# Shaping a nanobody against haloacid dehalogenase

An arginine projects from a helix of the target, haloacid dehalogenase, offering a binder both a charged tip to pair with and a long stem to lean against. The binder here is a 120-residue nanobody, with residues numbered sequentially along each chain rather than by an antibody scheme. All structures and outcomes are computed predictions, with no laboratory measurement behind them.

Target sequence: MSSPLCLLFDSDGTLVDSEILLAQVMAEVLPSFGLPFTAEQYMEEFRGVRFLTIVLTLEERHDALDDERRQHLEQQMRRRMEERMREELQAIAGMAEALDVLGVHPKAVVSNGPERKIRCAMESTGLGRHFGDNLFSAYSLGVWKPDPALYLIAAESMGHAPEHCVVIDDAAVGVAAGLEAGMQVIHLNHFPDTEMTPEGAIAIHHASELPAAIARLAQGSPVTA

Starting nanobody: EVQLVESGGGLVQPGGSLRLSCTTSTSIRLLENVGWYRQAPGKQRELVASIDYDGEAEYADSMKGRFTISRDNARNTVFLEMNNLTTEDTAVYYCNANKDITPSLNDRYWGQGTQVTVSS

In silico complex, binder last:
């Protein structure tokens, strides 16, 4: 007999495709500061690299920015990223469809980002209909991934023991947090040719695989709380 | 990198007030969020209040009405006004900030903390 599982979703890179949008914003902004850059270059060379590290690398290759110009660059990036996230943010391919068939499972968003940004992302993409008020922000809780406490507090608030929770996360810090919390972890690995899924996590490579993965896990779980 | 320096802690009587300051080494308009957290001995760290780059504040429920967060962009300083203090407010108060505009990355900077002690 299968039972519903509590599904704990990351936001950026799992529910919403913020990384492609970030790459596009960098390709818009960085060249205007004399740092040639393309979205393709981001995807090939700089995935997962901190923005400031990218800038320093480009300064070494091209021309250095003085401190004032670097501060203006950072400000422009924040402004443009916020504007485009509000207007153009898309759900991760296949995720809206996957969520439509997972309605029997309680679900929450669990993110290292501020609550306002999580809510904006859910509104912009329409995915908020699946989560309601079940949004858990590291900023509100004072703990961040890879600390397992973030997922543990979310599970407790949802009324579920860790062994009945499934973390869905694309990032290493989120996968690590879920595993350390004693939860089942589905790693949404967008880049299987270049990125490894840690031992103990279940890899999927597209959101369309999520319902079957959840159904398999639900068959093995006893009903509690 | 971002350096954060807290000040304004100290000993205060119950019912008293304190103002904490967190001075940042970079423009606070460029920081995604600046927040005050506290940790009492043997307890988990908890949010007190935070303020984002456009000035929107968020408060833990138990702090509403007693504490006010604000910022002074010209001095790169975030303030926490604490009123009607009780012994339950005794803790080390930490300033936290991040600059990360990369949605999938996490960068956080913590100050060293400032002690607030509420006792007769």

That arginine is the target's Arg78, met at the start by the nanobody's Glu32 in CDR1 and Ile101 in CDR3. Each round changes the best nanobody so far, called the reference, and compares the result with it.

## Round 1: Thr102 to Asp

Q: Does changing Thr102 to Asp strengthen or weaken the predicted complex?

A: It does neither, so the reference stays. In CDR3, threonine rests against the target's Leu22 and hydrogen-bonds to the target backbone at Phe51. The aspartate cannot be placed reliably, so the contacts leave the tie unexplained.

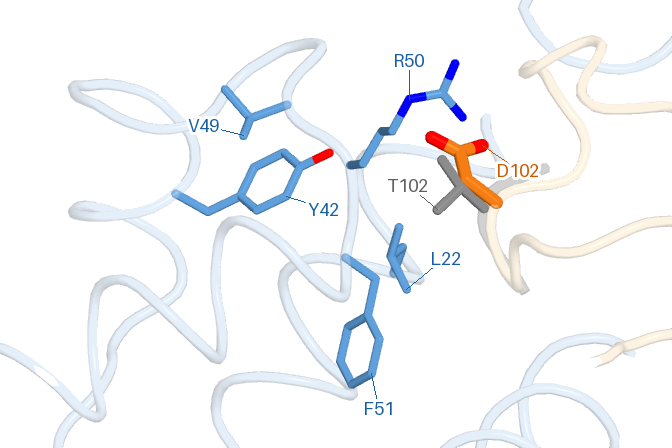
Thr102 to Asp, with the old side chain gray, the new one orange, and target residues including Leu22 and Phe51 blue. Throughout, dashed lines are the polar contacts of just the one model drawn; only those that persist from model to model count as bonds in the text.

## Round 2: Glu32 to Asp

Q: Is the Glu32 to Asp variant expected to keep, gain or lose binding?

A: It is expected to gain binding, and becomes the reference. Either acid at this CDR1 position forms salt bridges with the target's Arg78 and Lys117. The partners alone do not explain the gain, though the shorter aspartate may give up less freedom in reaching them.

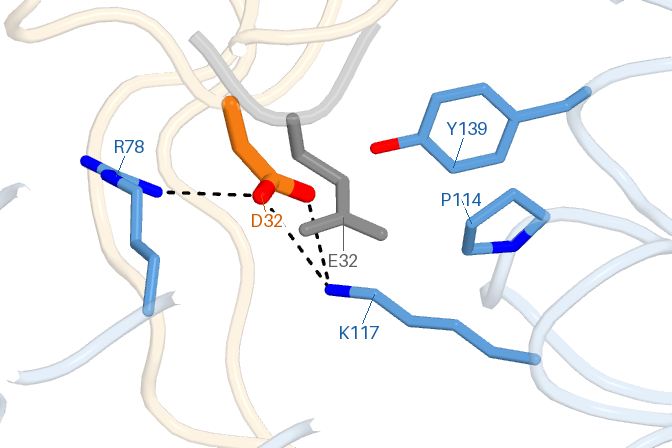
Glu32 to Asp, beside the target's Arg78, Lys117 and Tyr139.

## Round 3: Asp32 to Leu

Q: Does predicted binding get worse or better with Asp32 to Leu?

A: Worse, most likely, so Asp32 stays. Leucine has no well-defined position in the model, and it cannot form aspartate's salt bridges to the target's Arg78 and Lys117. Since the side chains are similar in shape, the missing charge is the probable cause.

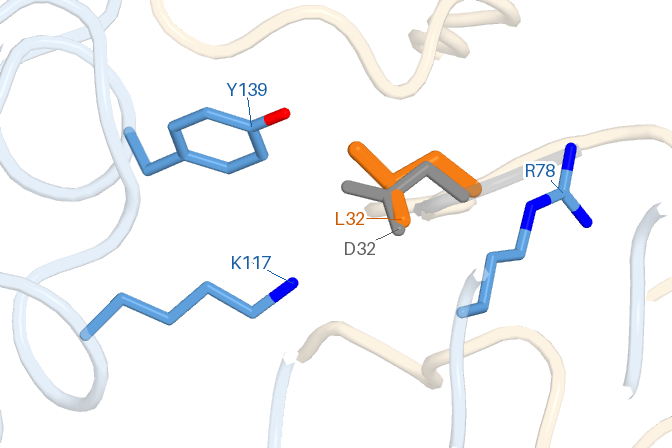
Asp32 to Leu, with the target's Arg78, Lys117 and Tyr139.

## Round 4: Arg108 to Pro

Q: Is the Arg108 to Pro variant predicted to bind worse than the reference?

A: No, better, and it is carried forward. This CDR3 arginine lies against the target's Trp144, whereas proline makes no lasting contact. Elsewhere, the binder's Asn98 settles against target Tyr139 and its Ile101 against target Glu74, but its Asp100 lets go of target Phe51 and Leu52. These mixed shifts offer no clear explanation; proline may help by restricting the loop or by removing a positive charge.

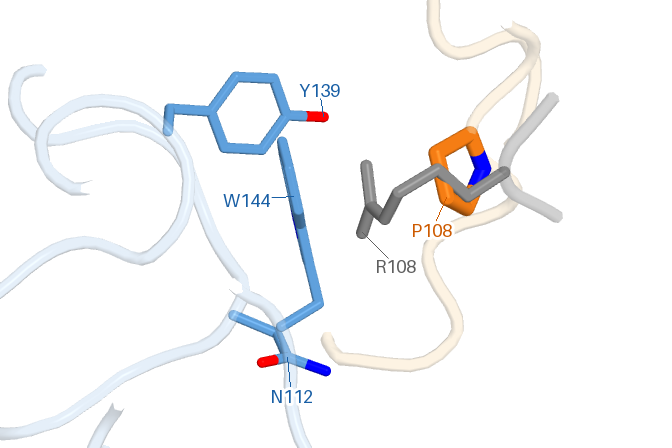
Arg108 to Pro, near the target's Asn112, Tyr139 and Trp144.

## Round 5: Pro103 to Ser

Q: What is the predicted effect of Pro103 to Ser on binding?

A: Decline. Pro103 stays in CDR3, where its ring fits against the target's Asp12, Ser18 and Met81. Serine trades that fit for a hydrogen bond to Asp12, and the binder's neighbouring Thr102 loses its bond to the target backbone at Phe51. A new polar contact apparently cannot replace the ring's shape and stiffness.

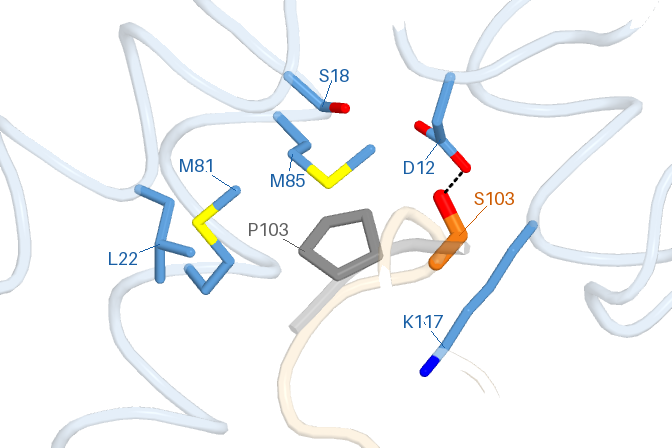
Pro103 to Ser, among the target's Asp12, Ser18 and Met81.

## Round 6: Ile101 to Glu

Q: Does Ile101 to Glu strengthen or weaken the modelled complex?

A: It weakens it, and the change is dropped. This CDR3 isoleucine nestles among the target's Phe51, Glu74, Met77 and Arg78. Glutamate still touches Phe51 but brings its negative charge close to Glu74. Repulsion and lost packing probably outweigh a new salt bridge from binder Asp100 to target Lys117.

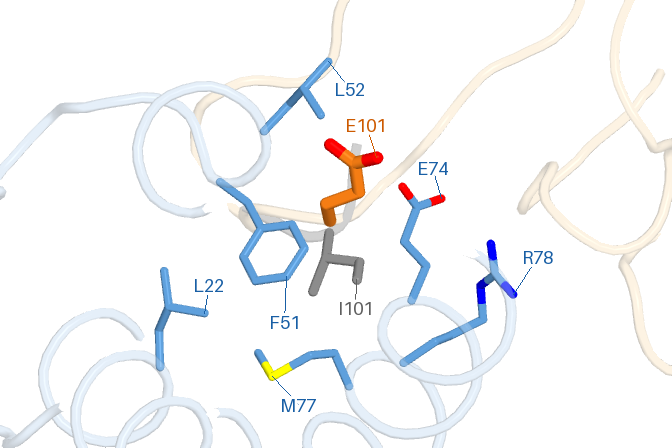
Ile101 to Glu, among the target's Phe51, Glu74, Met77 and Arg78.

## Round 7: Asp100 to Val

Q: Should we expect Asp100 to Val to keep, gain or lose binding?

A: A loss is expected, so Asp100 remains. From CDR3, aspartate forms a salt bridge with the target's Arg50, while valine only grazes the target's Tyr139. The binder's Lys99 and Ile101 also slip off target Leu52 and Arg78, respectively, suggesting that the acid helps position its neighbours.

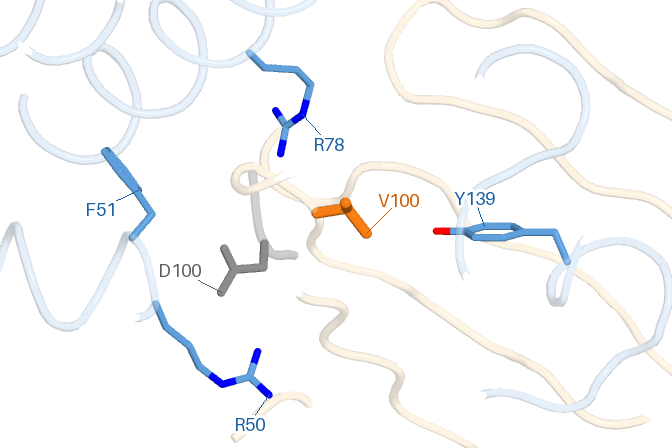
Asp100 to Val, with the target's Arg50, Arg78 and Tyr139.

## Round 8: Ile101 to Tyr

Q: Is computed binding worse or better with Ile101 to Tyr?

A: Most likely neither, and the reference keeps isoleucine. Tyrosine preserves contact with the target's Phe51, Glu74 and Arg78, gives up Met77, and adds a hydrogen bond to the Glu74 backbone. This patch seems to accept a larger, uncharged side chain more readily than an acid.

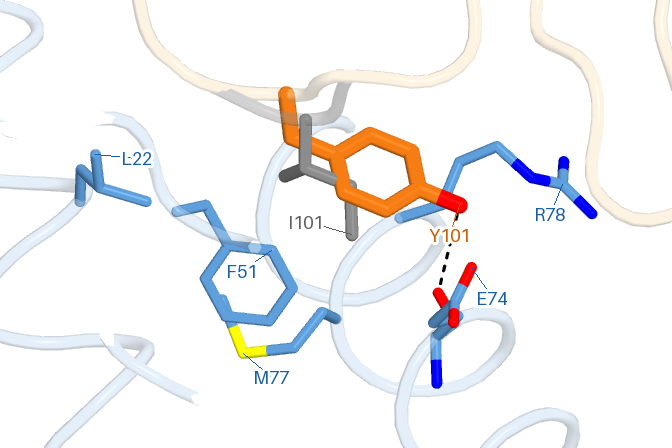
Ile101 to Tyr, beside the target's Phe51, Glu74, Met77 and Arg78.

## Round 9: Pro103 to Gln

Q: Is predicted binding worse with Pro103 to Gln than with the reference?

A: Yes, it is worse, and proline is retained. Glutamine touches the target's Ser18 but misses Asp12 and Met81. As with serine, the binder's Thr102 loses its hydrogen bond to target Phe51, which supports the idea that proline holds this stretch of loop in shape.

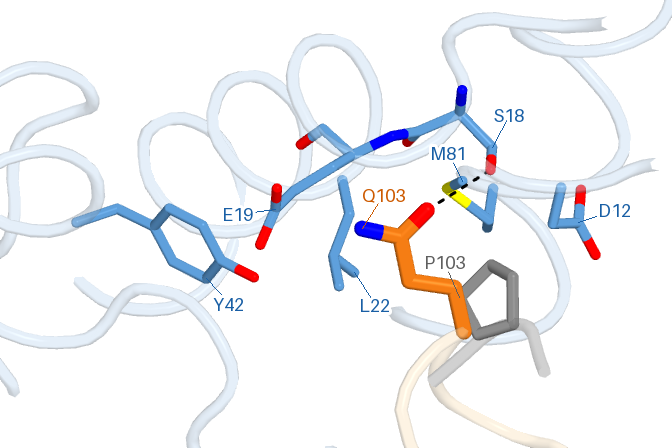
Pro103 to Gln, near the target's Asp12, Ser18 and Met81.

## Round 10: Asp54 to Thr

Q: What effect is Asp54 to Thr predicted to have on binding?

A: None. The reference keeps Asp54, a CDR2 acid lying near the target's similarly charged Glu82. Threonine removes that pairing but finds no stable partner of its own, so the repulsion probably costs little.

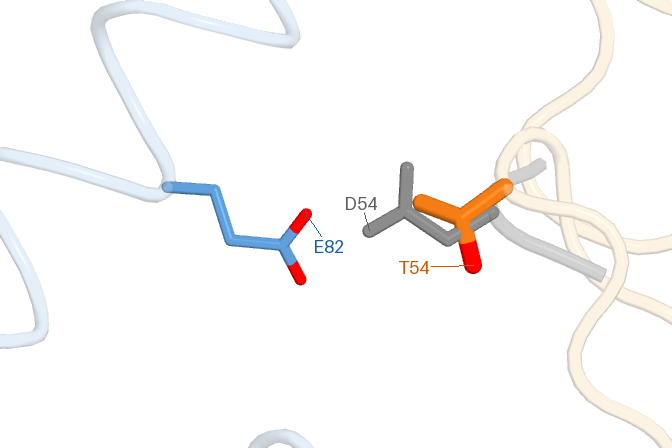
Asp54 to Thr, with the target's Glu82.

## Round 11: Asn98 to Asp

Q: Does Asn98 to Asp make the predicted complex stronger or weaker?

A: Stronger, and Asp98 joins the reference. Near the start of CDR3, asparagine leans on the target's Tyr139, whereas aspartate hydrogen-bonds to it. The binder's Ile101 also reaches target Met81. A charged carboxylate plausibly makes a better hydrogen-bond acceptor while occupying almost the same space.

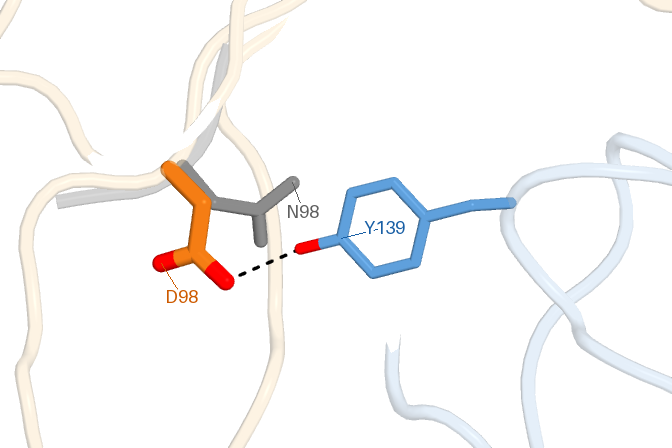
Asn98 to Asp, beside the target's Tyr139.

## Round 12: Asn33 to Trp

Q: Is Asn33 to Trp expected to preserve, increase or reduce binding?

A: It is expected to reduce it, so Asn33 stays. In CDR1, tryptophan keeps asparagine's contact with the target's Tyr139 and adds Pro114. However, the binder's framework loses ground: Tyr37 leaves target Trp144, and Arg45 loses its hydrogen bond to the target backbone at Gly142. The bulky ring may prop the surfaces apart.

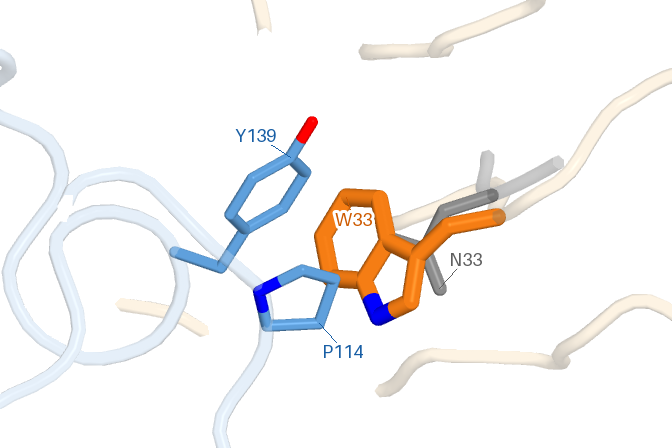
Asn33 to Trp, with the target's Pro114 and Tyr139.

## Round 13: Pro108 to Leu

Q: Does modelled binding get worse or better with Pro108 to Leu?

A: Better, most likely, and Leu108 is adopted. In the current reference, proline does touch the target's Trp144, as does leucine, whose longer nonpolar side chain may cover the ring better. The binder's Tyr53 also gains hydrogen bonds to the target's Glu82 and Arg78 backbone, so the benefit need not be purely local.

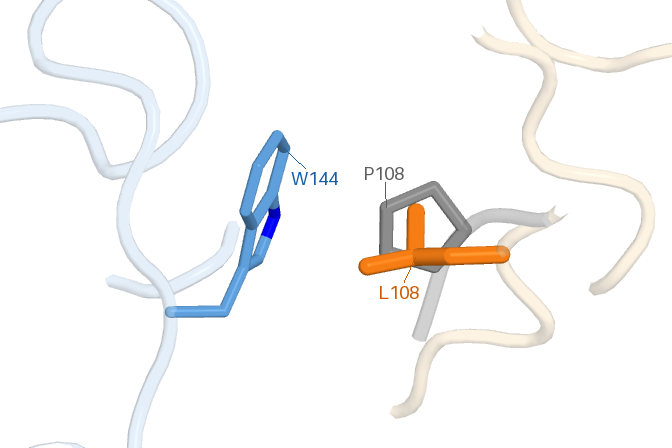
Pro108 to Leu, beside the target's Trp144.

## Round 14: Tyr53 to Trp and Lys99 to Arg

Q: Is a variant combining Tyr53 to Trp and Lys99 to Arg predicted to bind worse than the reference?

A: No, better, and both changes carry forward. In CDR2, tryptophan gives up tyrosine's hydrogen bond to the target's Arg78 backbone, keeps the bond to Glu82, and spreads across Arg78, Arg79 and Glu82. In CDR3, arginine retains lysine's contacts with target Leu52 and Arg78 and adds a salt bridge to target Glu74. The binder's Asp32 also gains a salt bridge to target Arg116. Broader packing and charge pairing could each help, but neither change can be credited alone.

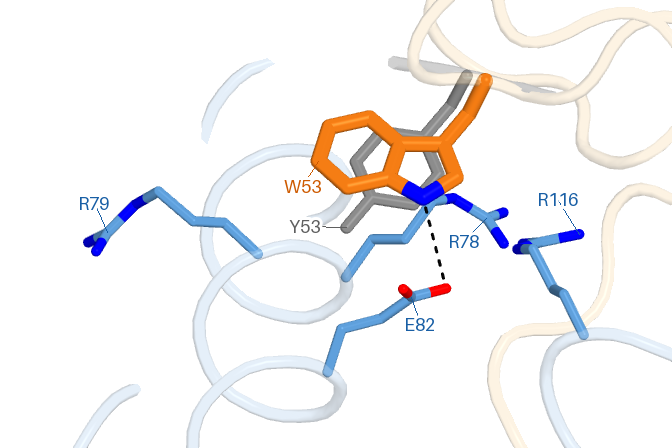
Tyr53 to Trp, with the target's Arg78, Arg79, Glu82 and Arg116.

## Round 15: Asn106 to Ser and Leu108 to Tyr

Q: Briefly, what is the predicted effect on binding of Asn106 to Ser together with Leu108 to Tyr?

A: A steep decline, so neither CDR3 change is kept. Serine's backbone still bonds to the target's Arg50, but asparagine's hydrogen bonds to target Asn112 disappear. Tyrosine, like leucine, lies against target Trp144, while the binder's Asp100 loses its salt bridge to Arg50. Serine may be too short or tyrosine too bulky; this round cannot separate them.

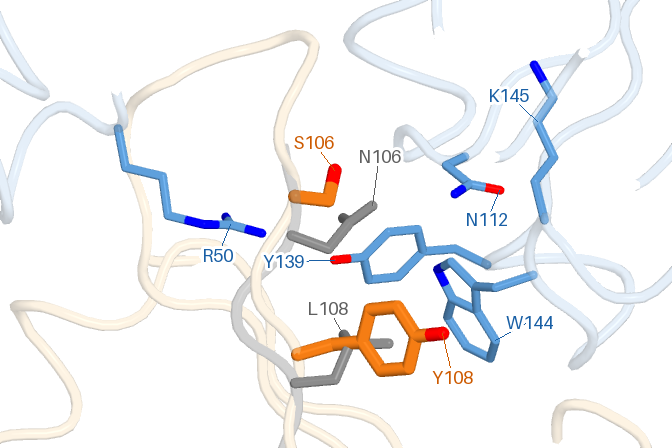
Asn106 to Ser and Leu108 to Tyr, near the target's Arg50, Asn112 and Trp144.

## Round 16: Leu30 to Trp

Q: Does Leu30 to Trp strengthen or weaken the computed complex?

A: It weakens it, so Leu30 remains. This CDR1 leucine lies along the target's Gln71, Glu74 and Gln75. Tryptophan loses that packing and keeps only the hydrogen bond from its backbone to target Arg78. The large, rigid ring seems a poor match for this helix surface.

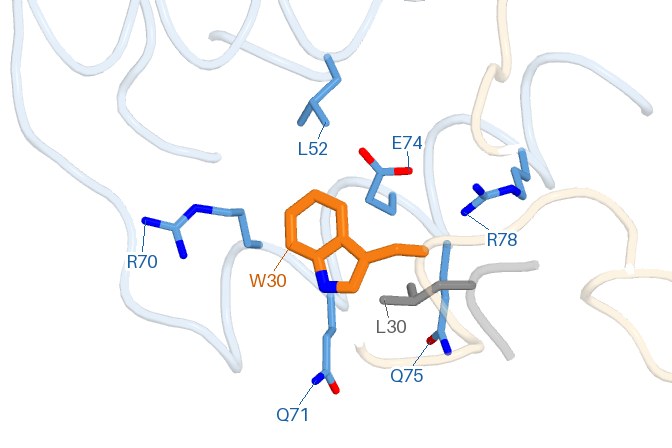
Leu30 to Trp, beside the target's Gln71, Glu74, Gln75 and Arg78.

## Round 17: Arg99 to Ser

Q: Is the Arg99 to Ser variant expected to keep, gain or lose binding?

A: A large loss is expected, and Arg99 stays. Serine's backbone still bonds to the target's Arg78, but the packing against target Leu52 and the salt bridge to target Glu74 vanish. The binder's Asp32 also loses its bridge to target Arg116. Length and positive charge probably both matter here.

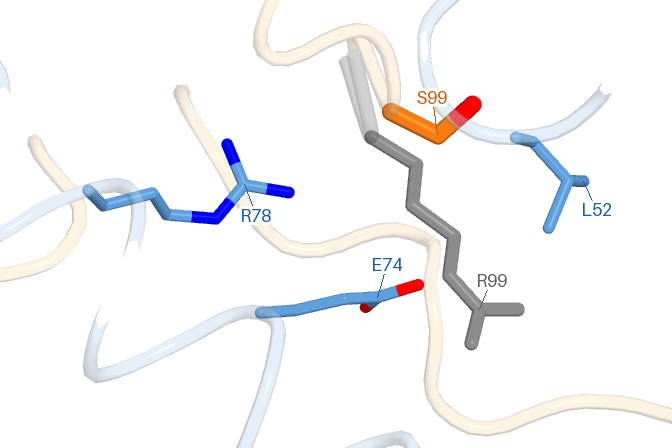
Arg99 to Ser, with the target's Leu52, Glu74 and Arg78.

## The resulting design

The best design is the reference from round 14, carrying Glu32 to Asp, Tyr53 to Trp, Asn98 to Asp, Lys99 to Arg and Arg108 to Leu. It is predicted to bind far better than the starting nanobody, and its interface is modelled with confidence.

Final nanobody: EVQLVESGGGLVQPGGSLRLSCTTSTSIRLLDNVGWYRQAPGKQRELVASIDWDGEAEYADSMKGRFTISRDNARNTVFLEMNNLTTEDTAVYYCNADRDITPSLNDLYWGQGTQVTVSS

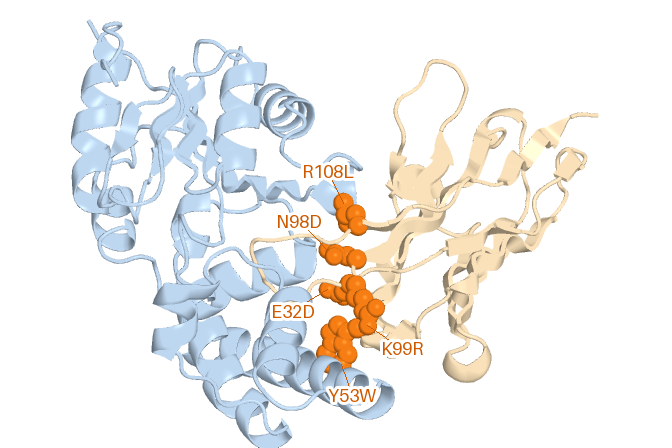
The final complex, with the target pale blue, the binder pale orange, and side chains that differ from the start as orange spheres.

## What this target wants from a binder

The predictions favor binder acids facing the target's basic residues: aspartate at position 32 for Arg78, Arg116 and Lys117, and at 100 for Arg50. They also favor aspartate at 98 for target Tyr139, and a long, positive side chain at 99 for target Leu52 and Glu74.

For packing, they favor the binder's Leu30, Pro103 and Leu108, with isoleucine or tyrosine at 101. Its Trp53 and Asn106 belong to the preferred design, though each is tested only alongside another change. Positions 54 and 102 tolerate the replacements tried.

The predictions argue against nonpolar replacements at 32 or 100, an acid at 101, a short side chain at 99, giving up proline at 103, and tryptophan at 30 or 33, where extra bulk comes with the loss of existing contacts.